# A minibinder against a Flavobacteriales anti-sigma factor antagonist

Target, an anti-sigma factor antagonist from Flavobacteriales (possibly one domain of it): MSIEYTKQIENDIAVIKLVGKIIENQDGDGLLDEVDECTANGTNNFILNLKRLDYINSSGLNTFISILTKSRNAGGDTILCGINEKVSKLFLITKLNTLFTIVDNEQDAQNIFSKKLNI

Starting binder, 94 residues: MDYKLYDLKNKDGNKFYVALLFDDNNVLIVFPSEDGGGVAASLVKRSKSPGKPFDFDFFDRYKKEDFSLKLSLDKDGDLIVLDKDYVILSKKSN

In silico complex, binder last:
């Protein structure tokens, strides 16, 4: 079973919205292939909107780290938004918050990318 | 999600932070950067018995070179560092 998501390009940023739950051995390969296609076409900045994602397992986290690595290798970055309080607390305790820029919503993420481009 | 957090030190006194994040089938092993820099991560399947040794590749920011650290997980999922130049200073878990 593949991870469910939608993708839209907004302001030259790939906005990926995850839907449902990432549990057990859900296959992230389709999403990673989509990310590779984006970077191949010159879209290197990503927003992962996790608002509709109630639960994240280790495989899902590894997929998100892979997206981060791919975007940074292409000269871009990946910003997370919409994580719930339980996930936010886990990120703080494990220091995963040092890997990702995490904001409340897509507009905040768009604003960060806009400021980076103007520097 | 269950986690185990480790502080390691090598023989030169350099410190490394390692997070293990568990689900039913897998363990994600992560070296998060303390300064927001690079990351190393591996997804390893869990085992009922002591697991095989495996190599964990990361960029050593002190020596400015790639390094391969030999690790394994015991039957309880605790980290075993098989490189004698590295020691575990502390462990924290939920």

The site was largely helical. On the target, one stretch presented Ser58, Leu61, Asn62 and Ile65, and another presented Leu90, Ile93, Thr94 and Leu99, with Lys95 in a loop. The binder covered both, mainly with side chains from its first four strands.

All structures and binding effects here were computed, and none came from measurement. Each variant was made from, and compared with, the best design up to that point, called the parent sequence.

## Strand 4 and the target's Ile65

The first replacement was Ala41Leu, in binder strand 4, where alanine rested against the target's Ile65. With Ala41Leu, the binder was predicted to hold the target less firmly, and the parent sequence stayed. Leucine still met Ile65 but found no new partner, while binder Pro32 lost the target's Leu99. The branched side chain may have fitted awkwardly and shifted the sheet.

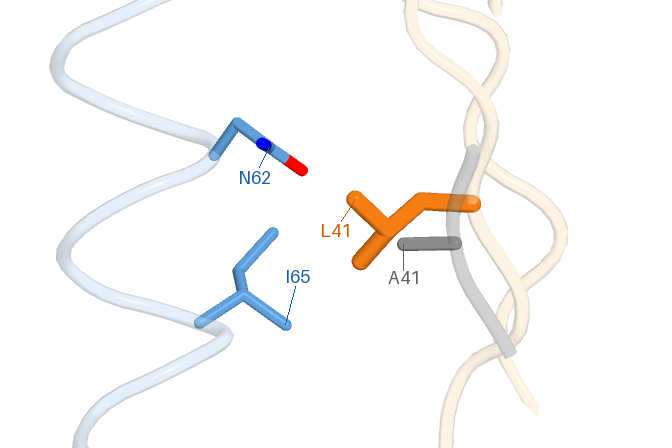
Ala41Leu beside the target's Asn62 and Ile65, with the old side chain in gray, the new one in orange and target residues in blue. Here and below, any dashes link polar atoms that lie close in one sampled model; only those that persist from model to model count as bonds in the text.

Glu34Ile + Val39Ile changed a binder loop residue that grazed the target's Lys95 and a strand 4 residue lying on its Ile65 and Leu99. Versus the parent sequence, the pair was predicted to bind about equally well, and it was not retained. Ile34 had no steady partner. Ile39 kept Leu99 and exchanged Ile65 for Leu68, probably an even trade of nonpolar contacts.

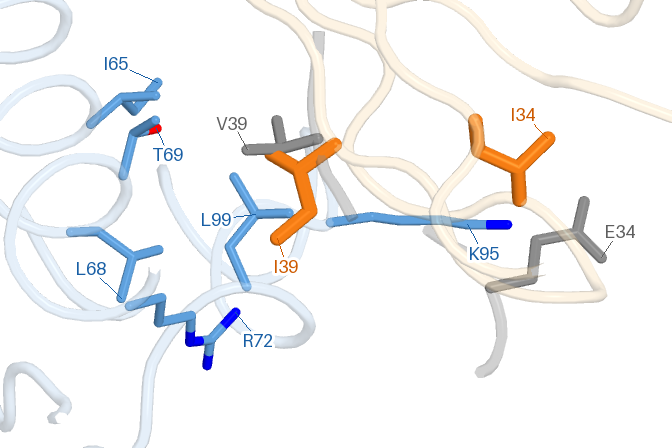
Glu34Ile + Val39Ile with the target's Ile65, Leu68, Lys95 and Leu99 among the residues drawn.

## Strand 2 and the N-terminus

In Phe22Met + Lys70Arg, the binder's strand 2 phenylalanine had only brushed the target's Ser58, and its strand 6 lysine had no stable contact. With both in place, the binder plausibly bound better, by the prediction, and this variant became the parent sequence. Neither new residue engaged the target steadily, although neighboring Leu21 now reached the target's Leu90. The benefit may have been indirect and could not be assigned to either replacement.

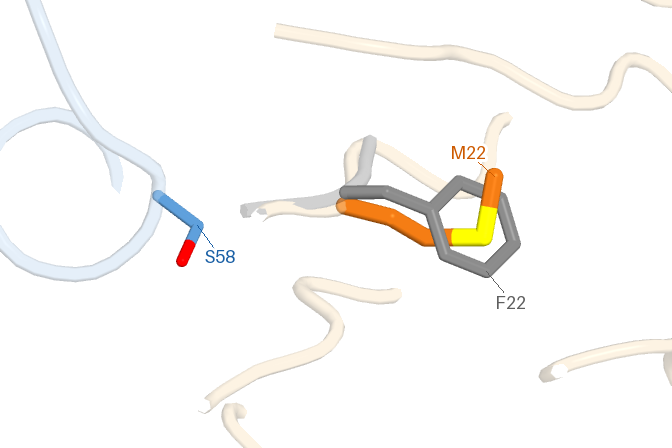
Phe22Met near the target's Ser58.

Met1Glu altered the binder's N-terminal residue, which lay against the target's Asn57 and Leu61. With Met1Glu, the binder was predicted to hold the target far less firmly, so it was discarded. Glutamate only skimmed the target's Tyr55, Lys86 and Leu90, and binder Tyr3, Leu5 and Tyr17 all lost the target's Thr94. A carboxylate is costly to strip of water and may have suited this partly nonpolar edge poorly.

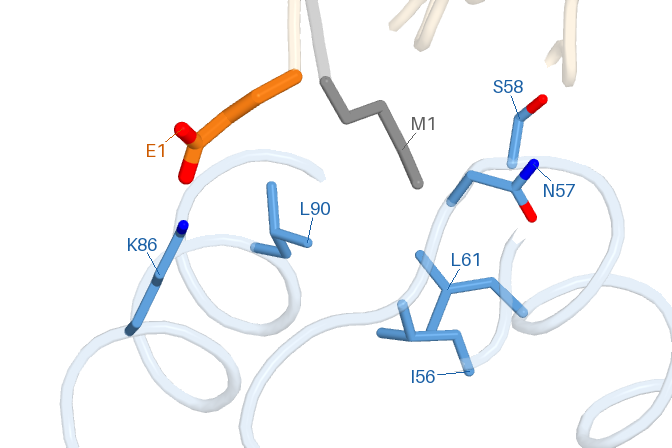
Met1Glu with the target's Asn57, Leu61, Lys86 and Leu90.

Ala19Gly + Asp24Glu involved a binder strand 2 alanine in faint contact with the target's Thr94 and a loop aspartate without a steady partner. Versus the parent sequence, the modelled binding was far worse, and the pair was dropped. Gly19 had no lasting contact, and the binder's new Glu24 approached the target's own Glu24. Binder Glu34 also lost a salt bridge to the target's Lys95. Charge repulsion or a strand loosened by glycine could each have contributed.

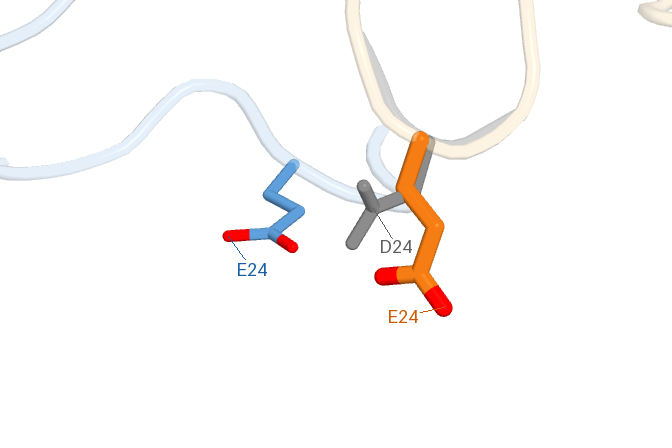
Asp24Glu in the binder, near the target's Glu24.

Leu21His replaced a strand 2 leucine nestled against the target's Leu90, Thr94 and Leu96. With histidine in place, the binder was expected to bind far worse, and leucine was kept. No reliable pose emerged, so the new contacts were unknown. A polar ring probably could not satisfy its hydrogen-bonding groups in so greasy a patch.

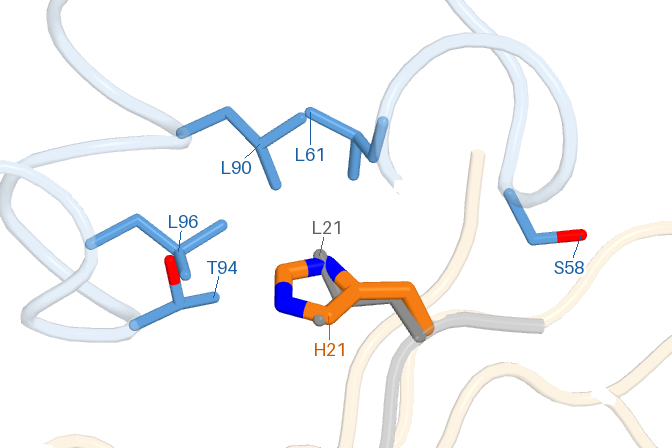
Leu21His with the target's Leu61, Leu90, Thr94 and Leu96.

Asp23Gly removed a strand 2 side chain from a residue that hydrogen-bonded to both the backbone and side chain of the target's Ser58. With Asp23Gly, the computed hold on the target was far weaker, and the variant was set aside. Glycine hardly reached Ser58, and binder Leu21 lost the target's Leu90 and Leu96. The aspartate seemed to be a polar anchor that also positioned the nearby nonpolar contacts.

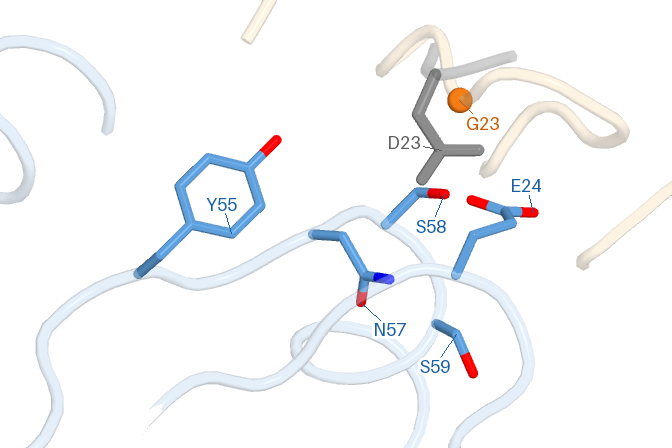
Asp23Gly beside the target's Asn57, Ser58 and Ser59.

Leu21Met + Val30Ile changed two nonpolar binder residues: Leu21, on the target's Leu90, Thr94 and Leu96, and strand 3's Val30, on its Ile65 and Leu96. Versus the parent sequence, the pair was predicted to bind worse and went no further. Met21 left both leucines and lay on Ile93 and Thr94, while Ile30 added Thr94 to its partners. Binder Tyr3, Leu5 and Tyr17 lost that threonine. Shape apparently mattered as well as hydrophobicity, though either replacement could have been responsible.

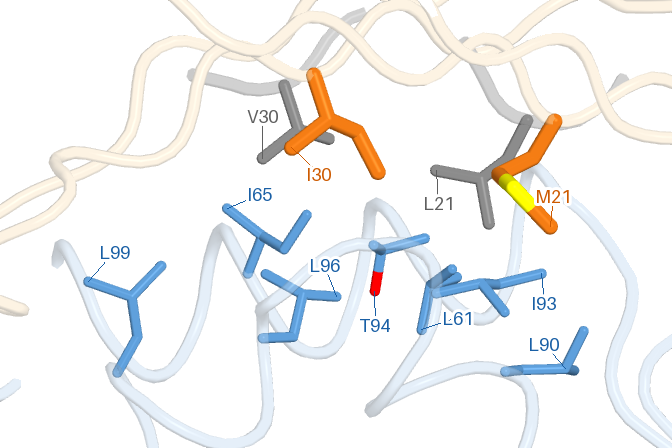
Leu21Met + Val30Ile with the target's Ile65, Leu90, Ile93, Thr94 and Leu96.

## The periphery and the central strands

Pro53Ile fell in a binder loop with no consistent target contact. With it in place, the binder plausibly bound better in the model, and this became the parent sequence. Ile53 also stayed clear of the target. Elsewhere, the target's Arg72 gained a hydrogen bond to the backbone of binder Gly36 and packed against binder Arg61, despite their like charges, while some contacts with the target's Leu90 and Thr94 disappeared. Releasing proline's backbone constraint may have let the binder settle differently, but no direct contact explained the gain.

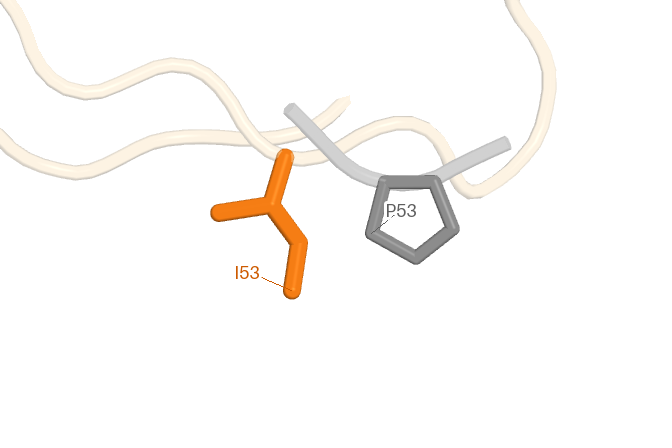
Pro53Ile, with no target residue near enough to be drawn.

Ser42Lys concerned a strand 4 serine that had no regular partner on the target. With Ser42Lys, the binder was predicted to hold the target about as firmly, and the parent sequence stood. Lysine found no partner either. Side chains alternate sides along a strand, so position 42 probably pointed away from the face used by binder Ala41 and Leu43.

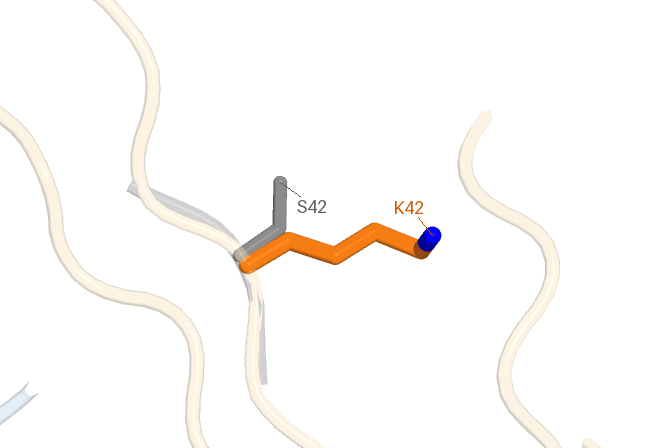
Ser42Lys, with no target residue within drawing range.

Gly38Asn added a side chain in strand 4, where glycine lightly touched the target's Arg72 and Leu99. Versus the parent sequence, Gly38Asn was computed to bind worse and was not adopted. Asparagine made no steady contact. Binder Met1 lost the target's Leu90 and binder Leu28 lost its Ser58, although other packing appeared. Glycine may have permitted a backbone shape that asparagine disturbed.

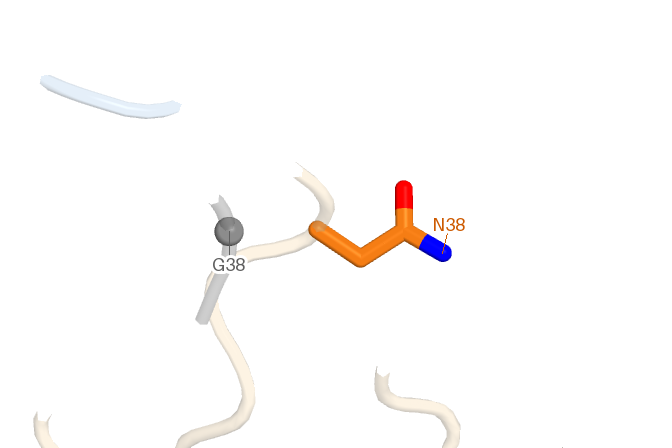
Gly38Asn, with no target residue close enough to show.

Ala19Glu + Leu28Phe paired the binder alanine at the fringe of the target's Thr94 with a strand 3 leucine set against its Ser58, Leu61 and Asn62. With both in place, predicted binding was far worse, and neither was kept. The model gave no trustworthy pose. A buried charge at 19 or an oversized ring at 28 could have spoiled the fit, but the two were not separated.

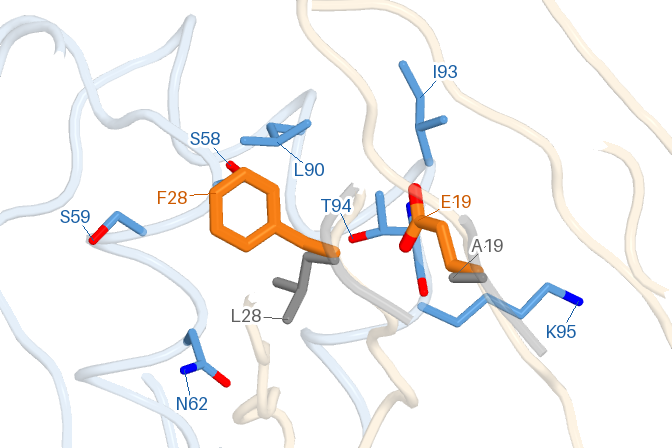
Ala19Glu + Leu28Phe laid onto the earlier design's pose, with the target's Ser58, Asn62, Ile93 and Thr94.

Val30Tyr enlarged the strand 3 residue resting on the target's Ile65. With Val30Tyr, the binder was predicted to grip less firmly, so valine remained. Tyrosine packed against the target's Ile65, Leu96 and Leu99 and hydrogen-bonded to both the backbone and side chain of Thr94, but binder Arg61 parted from the target's Arg72. Burying the larger ring may have strained the fit by more than its added contacts repaid.

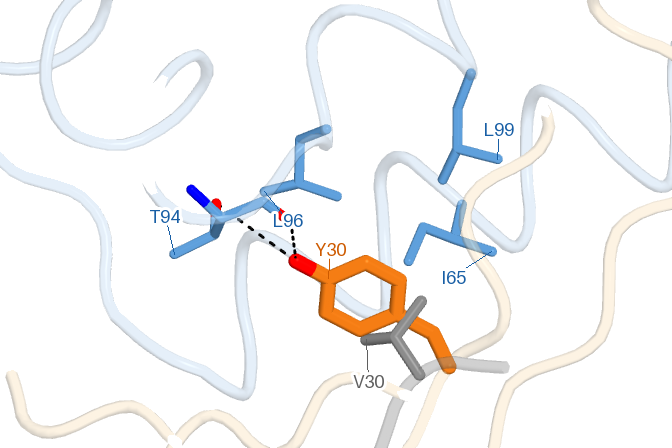
Val30Tyr among the target's Ile65, Thr94, Leu96 and Leu99.

## Around the target's Lys95

Asp7Tyr + Glu65Lys replaced acidic residues in binder strands 1 and 6, neither in steady contact with the target. Versus the parent sequence, the pair was expected to bind about equally well and was left behind. The new side chains were just as unengaged, which probably explained why such different chemistry mattered so little.

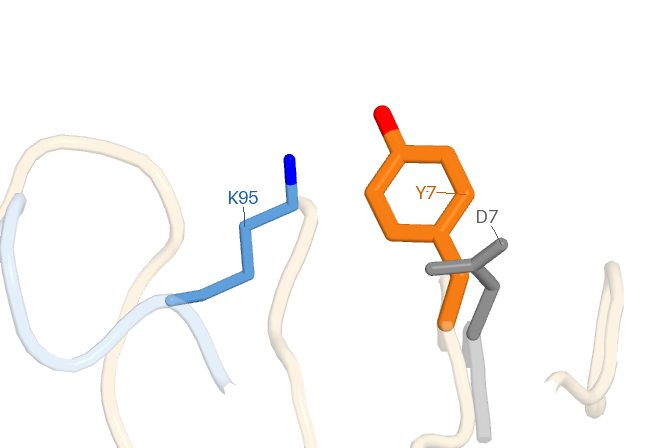
Asp7Tyr near the target's Lys95.

Pro32Phe lay in strand 3, where proline packed against the target's Leu99 alone. With phenylalanine in place, the binder plausibly bound better, according to the prediction, and this became the parent sequence. The ring spanned the target's Lys95, Leu96 and Leu99, while binder Leu21 shifted from the target's Thr94 to its Leu61. Phenylalanine likely filled room that proline had left open, covering two leucines and the nonpolar stem of the lysine. It also restored a backbone NH, which may have suited the strand.

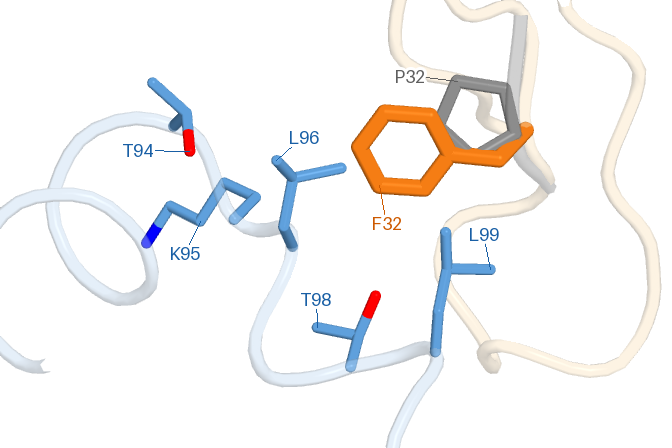
Pro32Phe with the target's Lys95, Leu96, Thr98 and Leu99.

Leu5Lys changed a strand 1 leucine lying on the target's Thr94 and Lys95. With Lys5, the modelled hold was about as firm as before, and the replacement was not carried forward. Lysine kept both partners. Its methylene chain presumably stood in for leucine while the charged tip remained in water.

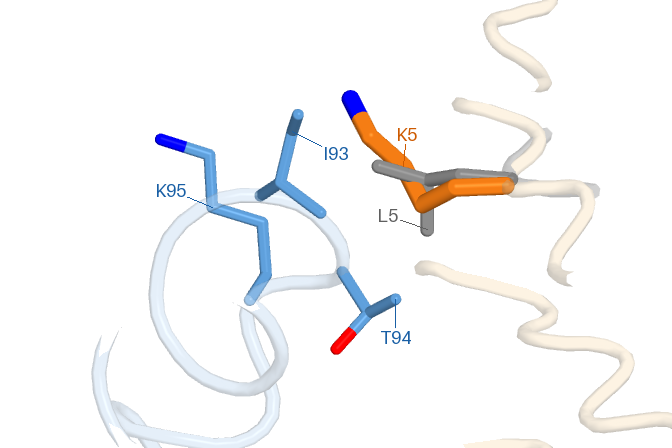
Leu5Lys beside the target's Ile93, Thr94 and Lys95.

## The N-terminal edge and the flanks of the sheet

Met1His returned to the binder's first residue, which now touched only the target's Asn57. Versus the parent sequence, Met1His was predicted to bind about equally well, and methionine stayed. Histidine kept Asn57 and both packed against and hydrogen-bonded to the target's Tyr55. This edge could evidently accept a polar residue, though the new bond may only have replaced one to water.

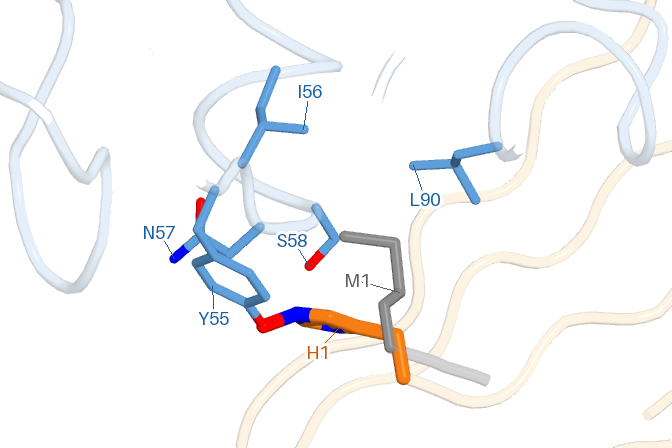
Met1His with the target's Tyr55, Asn57 and Ser58.

Met1Lys + Ala41Arg put basic residues where the binder had met the target's Asn57 and Ile65, respectively. With both in place, predicted binding was much the same, and the parent sequence was unchanged. Lys1 packed against and hydrogen-bonded to the target's Tyr55. Arg41 kept Ile65 and formed hydrogen bonds to the target's Asn62 and Ser66. Size alone was therefore unlikely to explain the Ala41Leu result: a flexible arginine could reach polar partners that leucine could not use. The two replacements might also have offset each other.

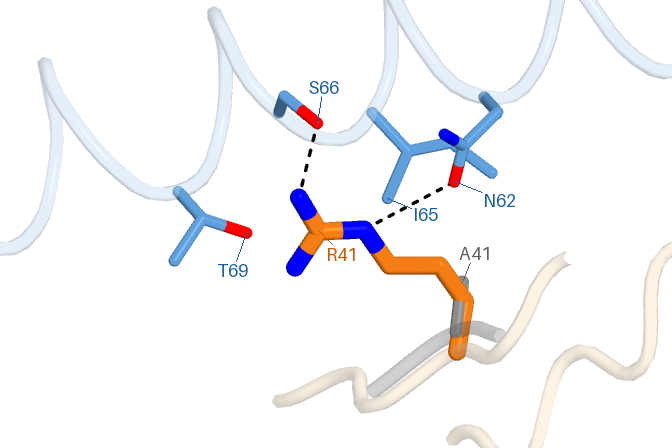
Ala41Arg with the target's Asn62, Ile65, Ser66 and Thr69.

Tyr3Ser + Glu34Gln altered a strand 1 tyrosine resting on the target's Ile93 and Thr94 and a loop glutamate that grazed its Thr98. With this pair, the binder was predicted to hold the target about as firmly, and neither replacement was retained. Ser3 and Gln34 touched those same residues only lightly. Binder Asn94 now packed against the target's Ile93, and binder Leu21 regained its Thr94, perhaps compensating for the missing ring.

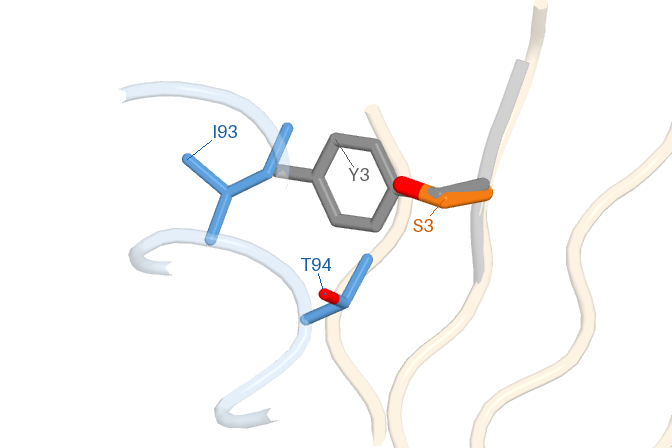
Tyr3Ser beside the target's Ile93 and Thr94.

## What the target wants from a binder

The best design overall carried Phe22Met + Lys70Arg + Pro53Ile + Pro32Phe. It was predicted to bind far better than the starting binder, with a confidently modelled interface.

Final sequence: MDYKLYDLKNKDGNKFYVALLMDDNNVLIVFFSEDGGGVAASLVKRSKSPGKIFDFDFFDRYKKEDFSLRLSLDKDGDLIVLDKDYVILSKKSN

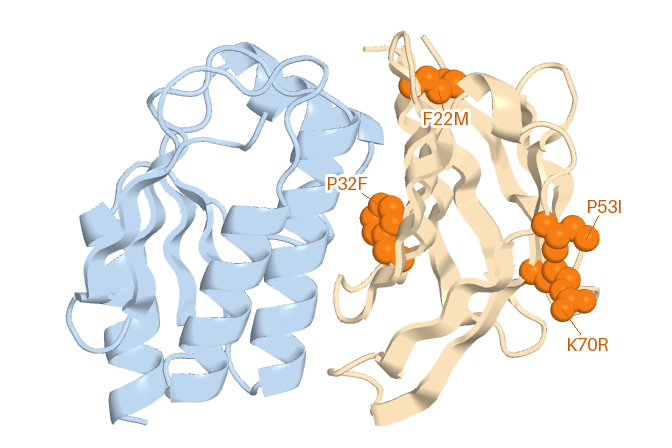
The whole final complex, with the target in pale blue, the binder in pale orange and the side chains that differ from the start as orange spheres.

The predictions favored a closely fitted nonpolar center. In the final model, binder Leu21 and Leu28 covered the target's Leu61, while Val30, Val39 and Ala41 surrounded its Ile65. An aromatic ring was favored at binder position 32, over the target's Lys95, Leu96 and Leu99. Beside this center, the predictions favored Asp23 as a hydrogen-bonding partner for the target's Ser58. Met22, Ile53 and Arg70 came with predicted gains but made no steady target contact, and the first and last were only tested together.

The margins were more permissive. Binder position 1 accepted histidine and position 5 lysine, and variants with changes at 3, 7, 34, 42 and 65 made little predicted difference.

The predictions argued against glutamate at binder position 1, histidine at 21, glycine at 23, tyrosine at 30, asparagine at 38 and leucine at 41. Paired replacements raised less certain warnings about changing Ala19, enlarging Leu28 and extending an acid toward the target's Glu24. Above all, the predictions favored side chains that matched the space and polarity available over those that merely added contacts.